User: The target is steroid Delta-isomerase from Chloroflexota.

Target sequence: MNESIARAWLGQLARAWKTQDADAMAELFTDDATDQTDPFKPPVRGKENLRQGFAWWMRDQRDIHITIGQVDVIGNRFYAEIDSSWTVVSSGEKIQERGLLVCDLEENKARTMREFWKTHKG

Starting antibody Fv, numbered sequentially along each chain: VH: EVQLVESGGGLIQPGGSLRLSCAASGLTFKDYYMSWVRQAPGKGLEWVSVIDTKGKTYYADSVKGRFTISRDNSKNTLYLQMNSLRAEDTAVYYCAREVRYFDSWGQGTLVTVSS VL: DIQMTQSPSSLSASVGDRVTITCQASQDIYYGLNWYQQKPGKAPKLLIYDASILHTGVPSRFSGSGSGTDFTFTISSLQPEDIATYYCQQEGARSSTFGQGTRLEIK

A model of the two together, with the target as the first chain:
């Protein structure tokens, strides 16, 4: 895997997120993939659970903006800086996040994703 | 305050059709998923259908092919077209706003399917 | 489809008792489970979402816990106004499923 492949995958993720397409987002993952969104909780396991989680989170977002920053690749793992922002539909609150995604790709699909982010409200 | 008011219920023969409406106020209607949930007399809640903010629709297997959910964002109105009605469709039908849960519900409208 | 099995189907308890209701999903739903209260002749009311988060204005005697397939709803000290039917509900991207309900009565 090289940086070009990682950025292509990230571009598809960002597009699926901005269009709130949970089906397209889930197809970026393997059937048995995991996504750890909180280091103090178990990871979400399996593509269908990922689809539900993505849909659940995205349905409470509007005005989604995403910027992909530095991307570094080591073997089949990439590390990507992500800045994002949205408005929470249910409250009107503005959210900004700066984070790091750590993904292991398998045949252009993520088998594991771990998310590390800091959230700013306001 | 969010208000959801269902209408269009009534008595219908098996095989007949009805269209339910849900008038919504006090919200930015276009930003919310909208759902129908029904409850047969003396029974539990049963999810029926949902329409997302882009008009994409999903149905419970029990109603798929017979019911059509739709929305008119310019009128803040949710609809449920019910065709080929059966006795087991007899229920109070609730309109509900959905984000991550059903946080606002209407009062319900009764549909009775009987010969 | 995900099946939600709720237990018990009914129970009676005295004011002040601790009441526990369980809900089991047929497959892993992570934390995607909500609890509703319905009083006779009324629409359901959300109590708890995301397995454990109290909705605004819900008394602290209500709580929820669990993840994966096994979830618990608890009333720490039963009050007369808690007479109702309680439902768990699975959050879904394409569908949603309710448990069968638990009818709670005061002795």
């Amino acid at each position: 895997m090289n940086e070009s492949i990682a950025r292509a995958w990230l571009g598809q993720l960002a597009r699926a997120w901005k269009t709130q397409d949970a089906d397209a987002m889930a197809e970026l993952f393997t059937d048995d993939a995991t996504d750890q969104t909180d280091p103090f909780k178990p990871p979400v396991r399996g593509k269908e659970n990922l689809r539900q989680g993505f849909a659940w989170w995205m349905r409470d977002q509007r005005d989604i903006h995403i910027t992909i920053g530095q991307v570094d690749v080591i073997g089949n793992r990439f590390y990507a800086e992500i800045d994002s922002s949205w408005t929470v539909v249910s409250s009107g609150e503005k959210i900004q996040e700066r984070g790091l995604l750590v993904c292991d790709l398998e045949e252009n699909k993520a088998r594991t994703m771990r998310e590390f982010w800091k959230t700013h409200k306001g | 305050e969010v208000q959801l008011v269902e209408s269009g219920g009534g008595l219908i023969q098996p095989g007949g059709s009805l269209r339910l409406s849900c008038a919504a106020s006090g919200l930015t209607f276009k930003d919310y998923y909208m759902s129908w949930v029904r409850q047969a007399p003396g029974k539990g809640l049963e999810w029926v259908s949902v329409i997302d903010t882009k008009g994409k629709t999903y149905y419970a297997d029990s109603v798929k092919g017979r019911f059509t959910i739709s929305r008119d964002n310019s009128k803040n109105t949710l609809y449920l077209q019910m065709n080929s009605l059966r006795a087991e469709d007899t229920a109070v039908y609730y309109c509900a706003r959905e984000v991550r849960y059903f946080d606002s519900w209407g009062q319900g409208t009764l549909v009775t399917v009987s010969s | 489809d995900i099946q939600m099995t709720q237990s018990p189907s009914s129970l009676s308890a005295s004011v002040g008792d601790r009441v526990t209701i369980t809900c089991q999903a047929s497959q892993d739903i992570y934390y995607g489970l909500n609890w509703y209260q319905q009083k006779p002749g009324k629409a359901p009311k959300l109590l708890i979402y995301d397995a454990s988060i109290l909705h605004t204005g819900v008394p602290s005697r209500f709580s929820g816990s669990g993840s994966g397939t096994d979830f618990t709803f608890t009333i720490s000290s039963l009050q007369p106004e808690d007479i109702a039917t309680y439902y768990c509900q699975q959050e879904g991207a394409r569908s949603s499923t309710f448990g069968q309900g638990t009818r709670l009565e005061i002795k």

Advisor: All structures and outcomes here are computed predictions, with no experimental measurement behind them.

User: What do L:D28N and L:A93S do? In the light chain, L:Asp28 only grazes the target's Asn49, and L:Ala93 rests against its Gln52.

Advisor: This variant ranks far lower than the starting design, which remains the parent. It has no reliable placement on the target, so its contacts are unknown. Losing a charge or making a small packing residue polar could each be responsible.

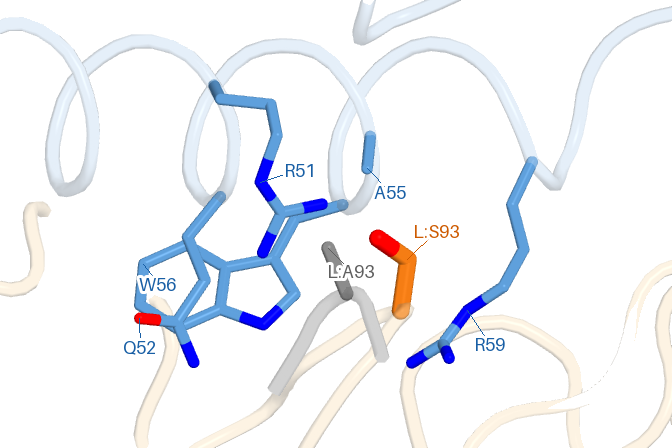
L:A93S is shown near Arg51 and Gln52, with the old side chain gray, the new one orange and target residues blue. Each close-up shows one of several predicted models, with close polar atoms joined by dashes; the text goes by what most predictions agree on, which may be fewer bonds.

User: What about H:R100W with L:Y30E? Heavy-chain H:Arg100 forms a salt bridge with target Asp60, lies against target Trp56 and hydrogen-bonds to it through its own backbone. L:Tyr30 covers the target's Pro42, Pro43 and Val44, hydrogen-bonding to the Pro42 backbone.

Advisor: The modelled interface deteriorates sharply, leaving no dependable pose. Tryptophan may fit poorly where a flexible arginine sits, and glutamate is probably a poor substitute for a ring on a nonpolar patch.

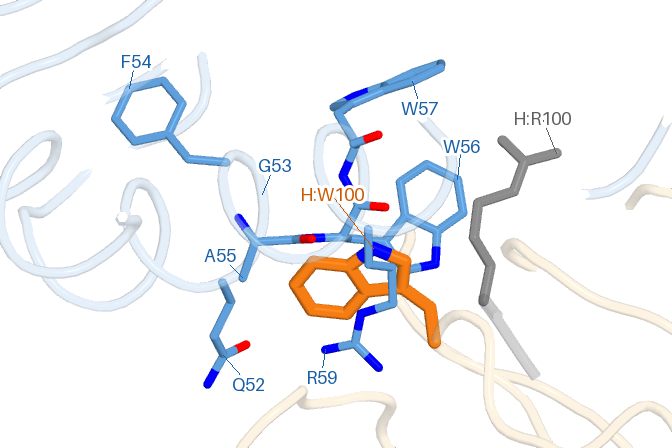
H:R100W is overlaid on the parent's pose beside target Trp56, Trp57 and Arg59.

User: Suppose the replacements are H:E98Q, H:V99S and L:E91W. H:Glu98 pairs with target Arg59, H:Val99 makes a backbone hydrogen bond to that arginine and touches Asp60, and L:Glu91 hydrogen-bonds to target Trp56.

Advisor: Together they are predicted to destabilize the complex severely. No clear arrangement emerges. Neutralizing the partner of Arg59 is a plausible cause, but cannot be separated from the other changes.

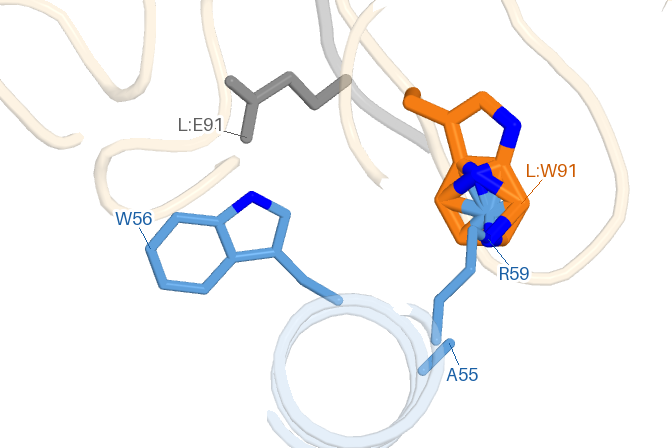
L:E91W appears with target Ala55, Trp56 and Arg59.

User: How do H:Y33W, H:V99T and H:R100H fare? H:Tyr33 leans on target Arg59, while the two CDR-H3 residues engage Trp56, Arg59 and Asp60.

Advisor: They rank well below the parent, and the antibody's position becomes uncertain. Histidine is shorter than arginine and mostly neutral, and tryptophan might crowd Arg59, though no single replacement can be blamed.

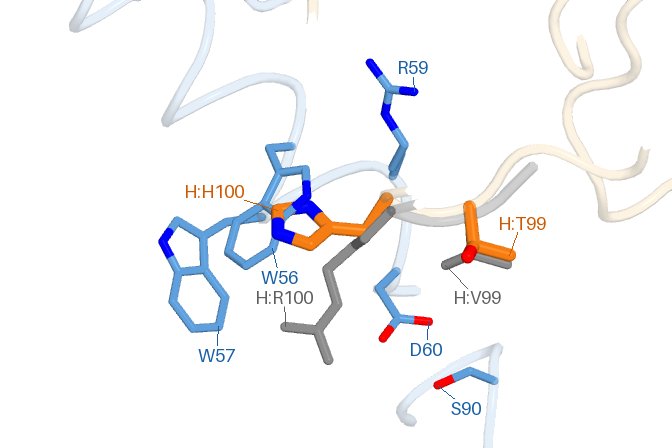
H:R100H and H:V99T are superimposed on the parent's pose near target Trp56, Arg59 and Asp60.

User: Consider H:Y33I, L:Y31G and L:D50E. The original residues lie against the target's Arg59, Lys41 and Trp56, respectively.

Advisor: The modelled interface deteriorates badly, with no trustworthy contacts to read. Removing two aromatic rings probably costs packing surface, and glycine may also loosen CDR-L1.

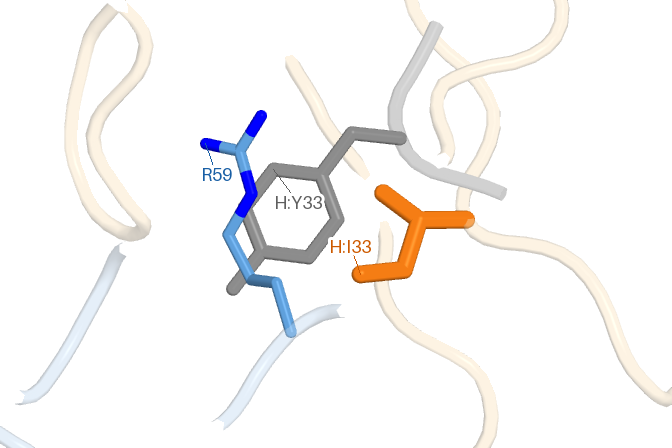
H:Y33I is drawn beside target Arg59.

User: And H:Y32W with H:Y58H? H:Tyr32 sits against target Val89, whereas H:Tyr58 has no consistent target contact.

Advisor: This pair ranks much lower and yields no settled pose. The larger ring may not fit beside Val89, or the change at H:58 may act indirectly through CDR-H2.

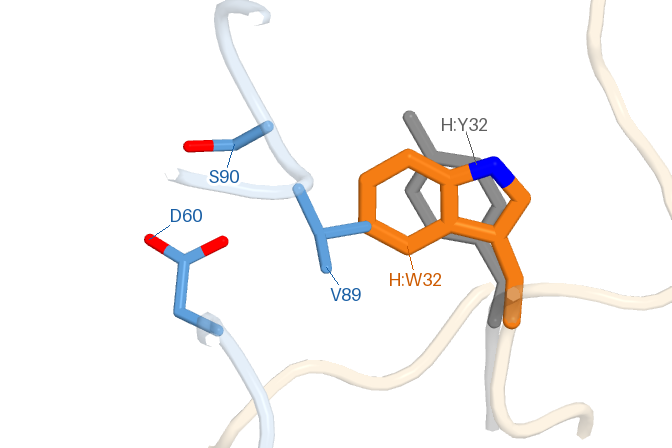
H:Y32W is laid onto the parent's pose near target Asp60, Val89 and Ser90.

User: What happens with H:E98Q and H:R100M, where the parent has salt bridges to target Arg59 and Asp60?

Advisor: A large destabilization is predicted, and the geometry is unresolved. Glutamine and methionine retain similar reach but carry no charge, so giving up both neighbouring ion pairs at once may be too costly.

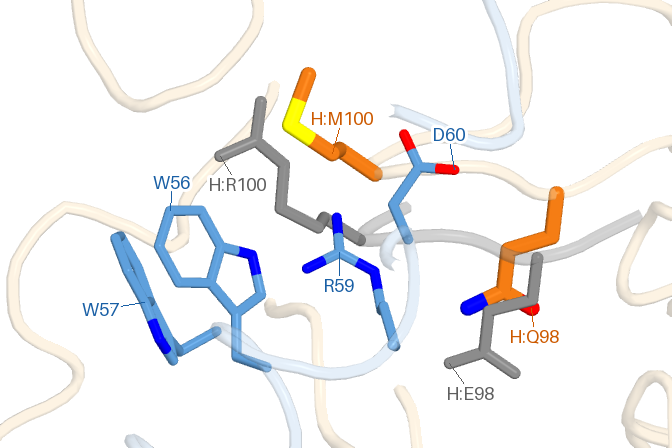
H:R100M and H:E98Q appear with target Trp56, Arg59 and Asp60.

User: What of H:V99Y and L:R94Q? H:Val99 contacts target Arg59 and Asp60. L:Arg94 forms a salt bridge with target Asp23 while pressing against the like-charged Arg51.

Advisor: The variant ranks far lower, without a credible docking position. Glutamine would relieve repulsion from Arg51 but forfeit the Asp23 pairing, and tyrosine may be too bulky at H:99.

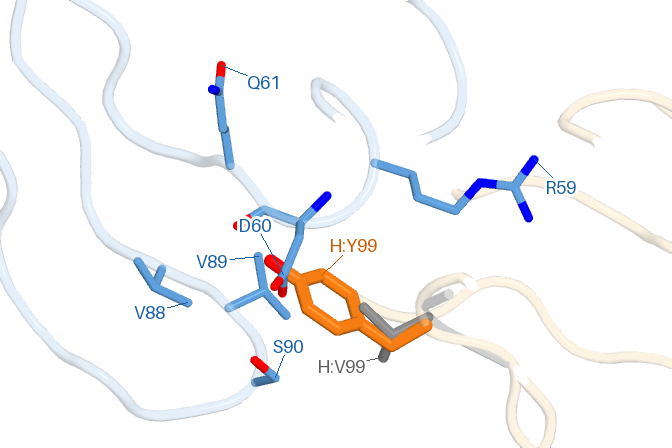
H:V99Y is overlaid on the parent's pose among target Asp60, Val89 and Ser90.

User: Take H:D31K, H:R100V and L:I29F. H:Asp31 pairs with target Arg62, H:Arg100 engages Trp56 and Asp60, and L:Ile29 makes no lasting target contact.

Advisor: It ranks about level with the parent, which is kept. H:Val100 still lies against Trp56, both salt bridges disappear, and neither H:Lys31 nor L:Phe29 holds a target contact.

The pose shifts, adding packing of H:Glu98 against Arg59, H:Val99 against Ser90 and L:Tyr30 against Asn49. L:Tyr30 loses its Pro42 hydrogen bond, L:Tyr31 leaves Lys41, and L:Glu91 stops packing against Trp56. The gains may offset the losses, so arginine at H:100 appears dispensable in this setting.

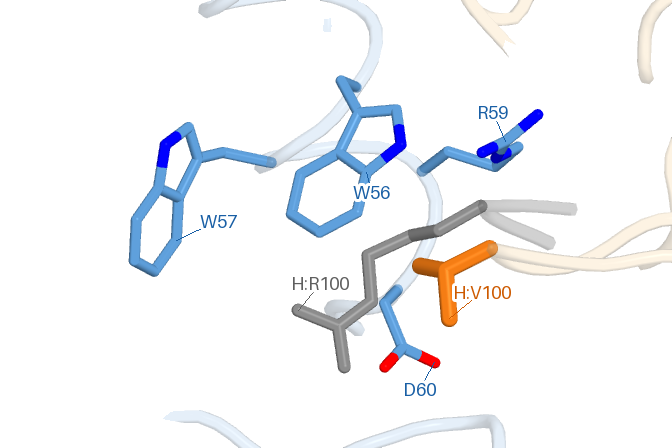
H:R100V is shown with target Trp56, Trp57 and Asp60.

User: How about H:V99M with H:R100N, in the stretch facing target Trp56, Arg59 and Asp60?

Advisor: Here the modelled interface deteriorates greatly, and no firm pose remains. Asparagine may pack against Trp56 less well than arginine or valine, while methionine may be too long for its site.

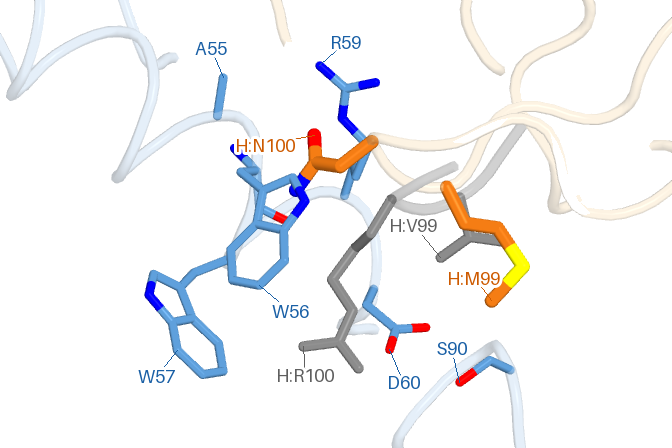
H:R100N and H:V99M are superimposed on the parent's pose near target Trp56, Arg59 and Asp60.

User: What follows from L:Y30Q and L:G92T? L:Tyr30 covers target Pro42 through Val44, and the L:Gly92 backbone hydrogen-bonds to target Arg59.

Advisor: They are predicted to destabilize the complex strongly. New contacts cannot be assigned, but glutamine lacks the ring's flat surface, and threonine could restrict a backbone shape that glycine allows.

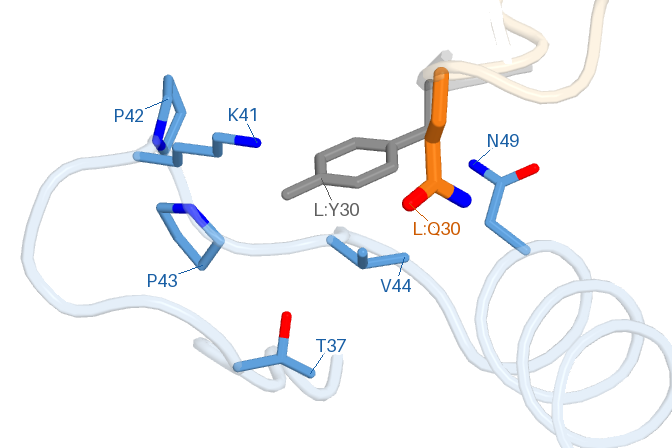
L:Y30Q appears beside target Pro42, Pro43 and Val44.

User: And two lysines, L:Y30K and L:R94K? The tyrosine lies on that same proline patch, and the arginine meets target Asp23 and Arg51.

Advisor: This variant ranks far below the parent and cannot be placed reliably. Charge is preserved at L:94, so the likely costs are the lost ring at L:30, arginine's particular hydrogen-bonding geometry, or both.

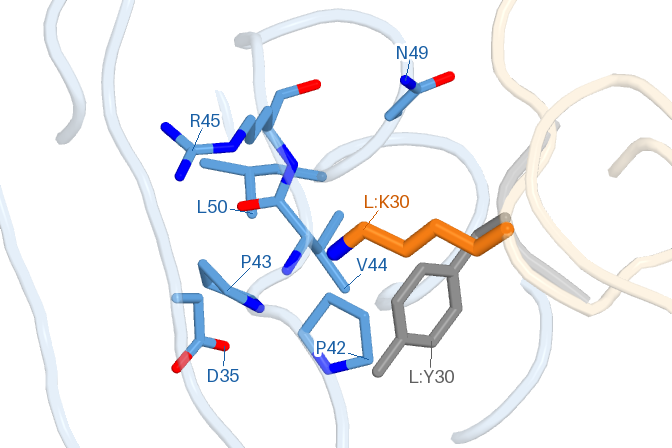
L:Y30K is laid onto the parent's pose near target Pro43, Val44 and Arg45.

User: What do H:V99T and L:A93L give? H:Val99 touches target Asp60 and has a backbone hydrogen bond to Arg59, and L:Ala93 rests on target Gln52.

Advisor: The modelled interface improves greatly, and this variant becomes the parent. H:Thr99 nestles against Asp60 and Val89 without that hydrogen bond, and L:Leu93 lies along Arg51. L:Tyr30 gains Asn49, and L:Tyr31 trades Lys41 for Val44 and Gly53. The hydrogen bonds from L:Tyr30 to Pro42 and L:Glu91 to Trp56 are lost.

Leucine plausibly suits the aliphatic stem of Arg51, while threonine keeps valine's shape and adds polarity beside an acid. Neither earns the credit alone, and H:V99T also occurs in the much lower-ranked variant with H:Y33W and H:R100H.

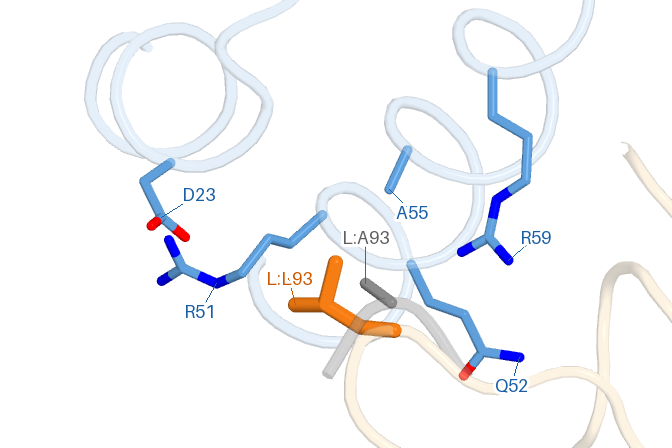
L:A93L is drawn with target Arg51, Gln52 and Ala55.

User: From this parent, what about H:T99I and L:Y30H? H:Thr99 touches target Asp60 and Val89, and L:Tyr30 touches Val44 and Asn49.

Advisor: The ranking drops steeply, with no convincing pose. Isoleucine adds bulk and removes a hydroxyl beside Asp60, and histidine offers Val44 a smaller, more polar ring. Either could matter.

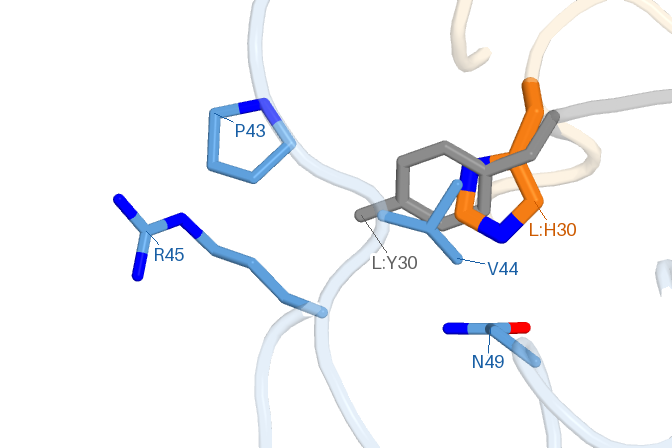
L:Y30H is overlaid on the parent's pose beside target Val44 and Asn49.

User: How do H:Y101M, L:S52D and L:E91I compare? H:Tyr101 just brushes target Ser90, and L:Ser52 has no regular contact. L:Glu91 now lies against target Trp56 and Arg59, forming a salt bridge with the latter.

Advisor: They are predicted to stabilize the complex, and all three pass into the new parent. H:Met101 still only brushes Ser90, L:Asp52 finds no steady partner, and L:Ile91 scarcely reaches Trp56 and Arg59. The salt bridge goes, as does the backbone hydrogen bond from L:Gly92 to Arg59. These contacts do not explain the gain.

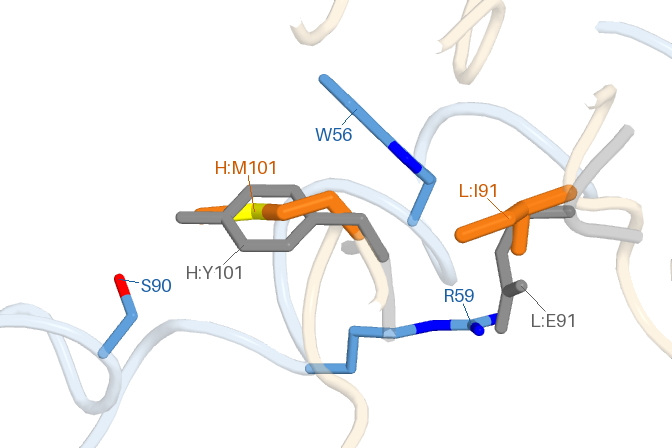
L:E91I and H:Y101M appear with target Trp56, Arg59 and Ser90.

User: What about H:Y33F, H:R100H and L:G32I? H:Tyr33 leans on target Arg59. H:Arg100 lies against Trp56, Trp57 and Asp60, keeping its hydrogen bond and salt bridge, and L:Gly32 skims Trp56.

Advisor: The modelled interface deteriorates severely, so the parent stays. With the pose undefined, the causes are conjecture: histidine probably cannot reproduce arginine's contacts, isoleucine may crowd Trp56, and phenylalanine lacks tyrosine's hydroxyl.

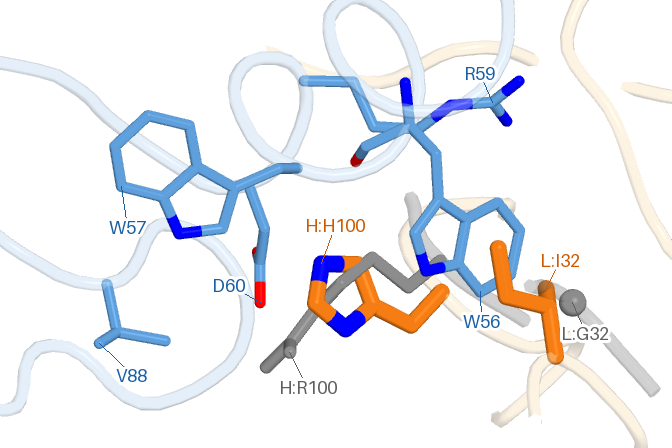
H:R100H and L:G32I are shown near target Trp56, Trp57 and Asp60.

User: Which design is best overall, and what does this target want from a binder?

Advisor: The best carries H:V99T, H:Y101M, L:S52D, L:E91I and L:A93L. It ranks far higher than the start, with moderate confidence in its predicted interface.

Its sequence: VH: EVQLVESGGGLIQPGGSLRLSCAASGLTFKDYYMSWVRQAPGKGLEWVSVIDTKGKTYYADSVKGRFTISRDNSKNTLYLQMNSLRAEDTAVYYCARETRMFDSWGQGTLVTVSS VL: DIQMTQSPSSLSASVGDRVTITCQASQDIYYGLNWYQQKPGKAPKLLIYDADILHTGVPSRFSGSGSGTDFTFTISSLQPEDIATYYCQQIGLRSSTFGQGTRLEIK

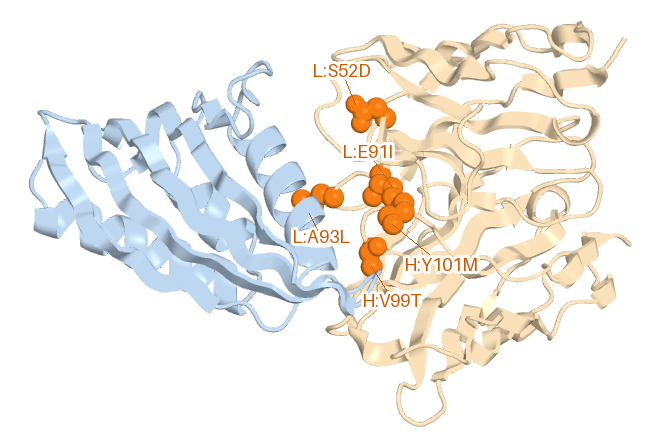
The whole final complex is shown with the target pale blue, the binder pale orange and side chains that differ from the start as orange spheres.

The predictions favor complementary charges along the target's Arg59, Asp60 and Arg62, supplied by H:Glu98, H:Arg100 and H:Asp31, although one shifted variant holds level without the latter two. H:Arg100 also covers Trp56 and Trp57, L:Asp50 adjoins Trp56, and H:Lys54 hydrogen-bonds to the Thr19 backbone.

Around these they favor tyrosines: H:Tyr32 on Val89 and Ser90, H:Tyr33 on Arg59, L:Tyr30 on Val44 and Asn49, and L:Tyr31 across Val44, Gly53 and both tryptophans. A compact threonine at H:99 together with a nonpolar leucine at L:93, against Arg51 and Gln52, gives the largest predicted gain. L:91 need not be acidic.

They disfavor side chains larger than valine at H:99, neutralizing H:Glu98, and replacing those tyrosines or L:Arg94. Most variants replacing H:Arg100 also rank far lower. Every variant combines replacements, so these preferences for individual positions remain inferences.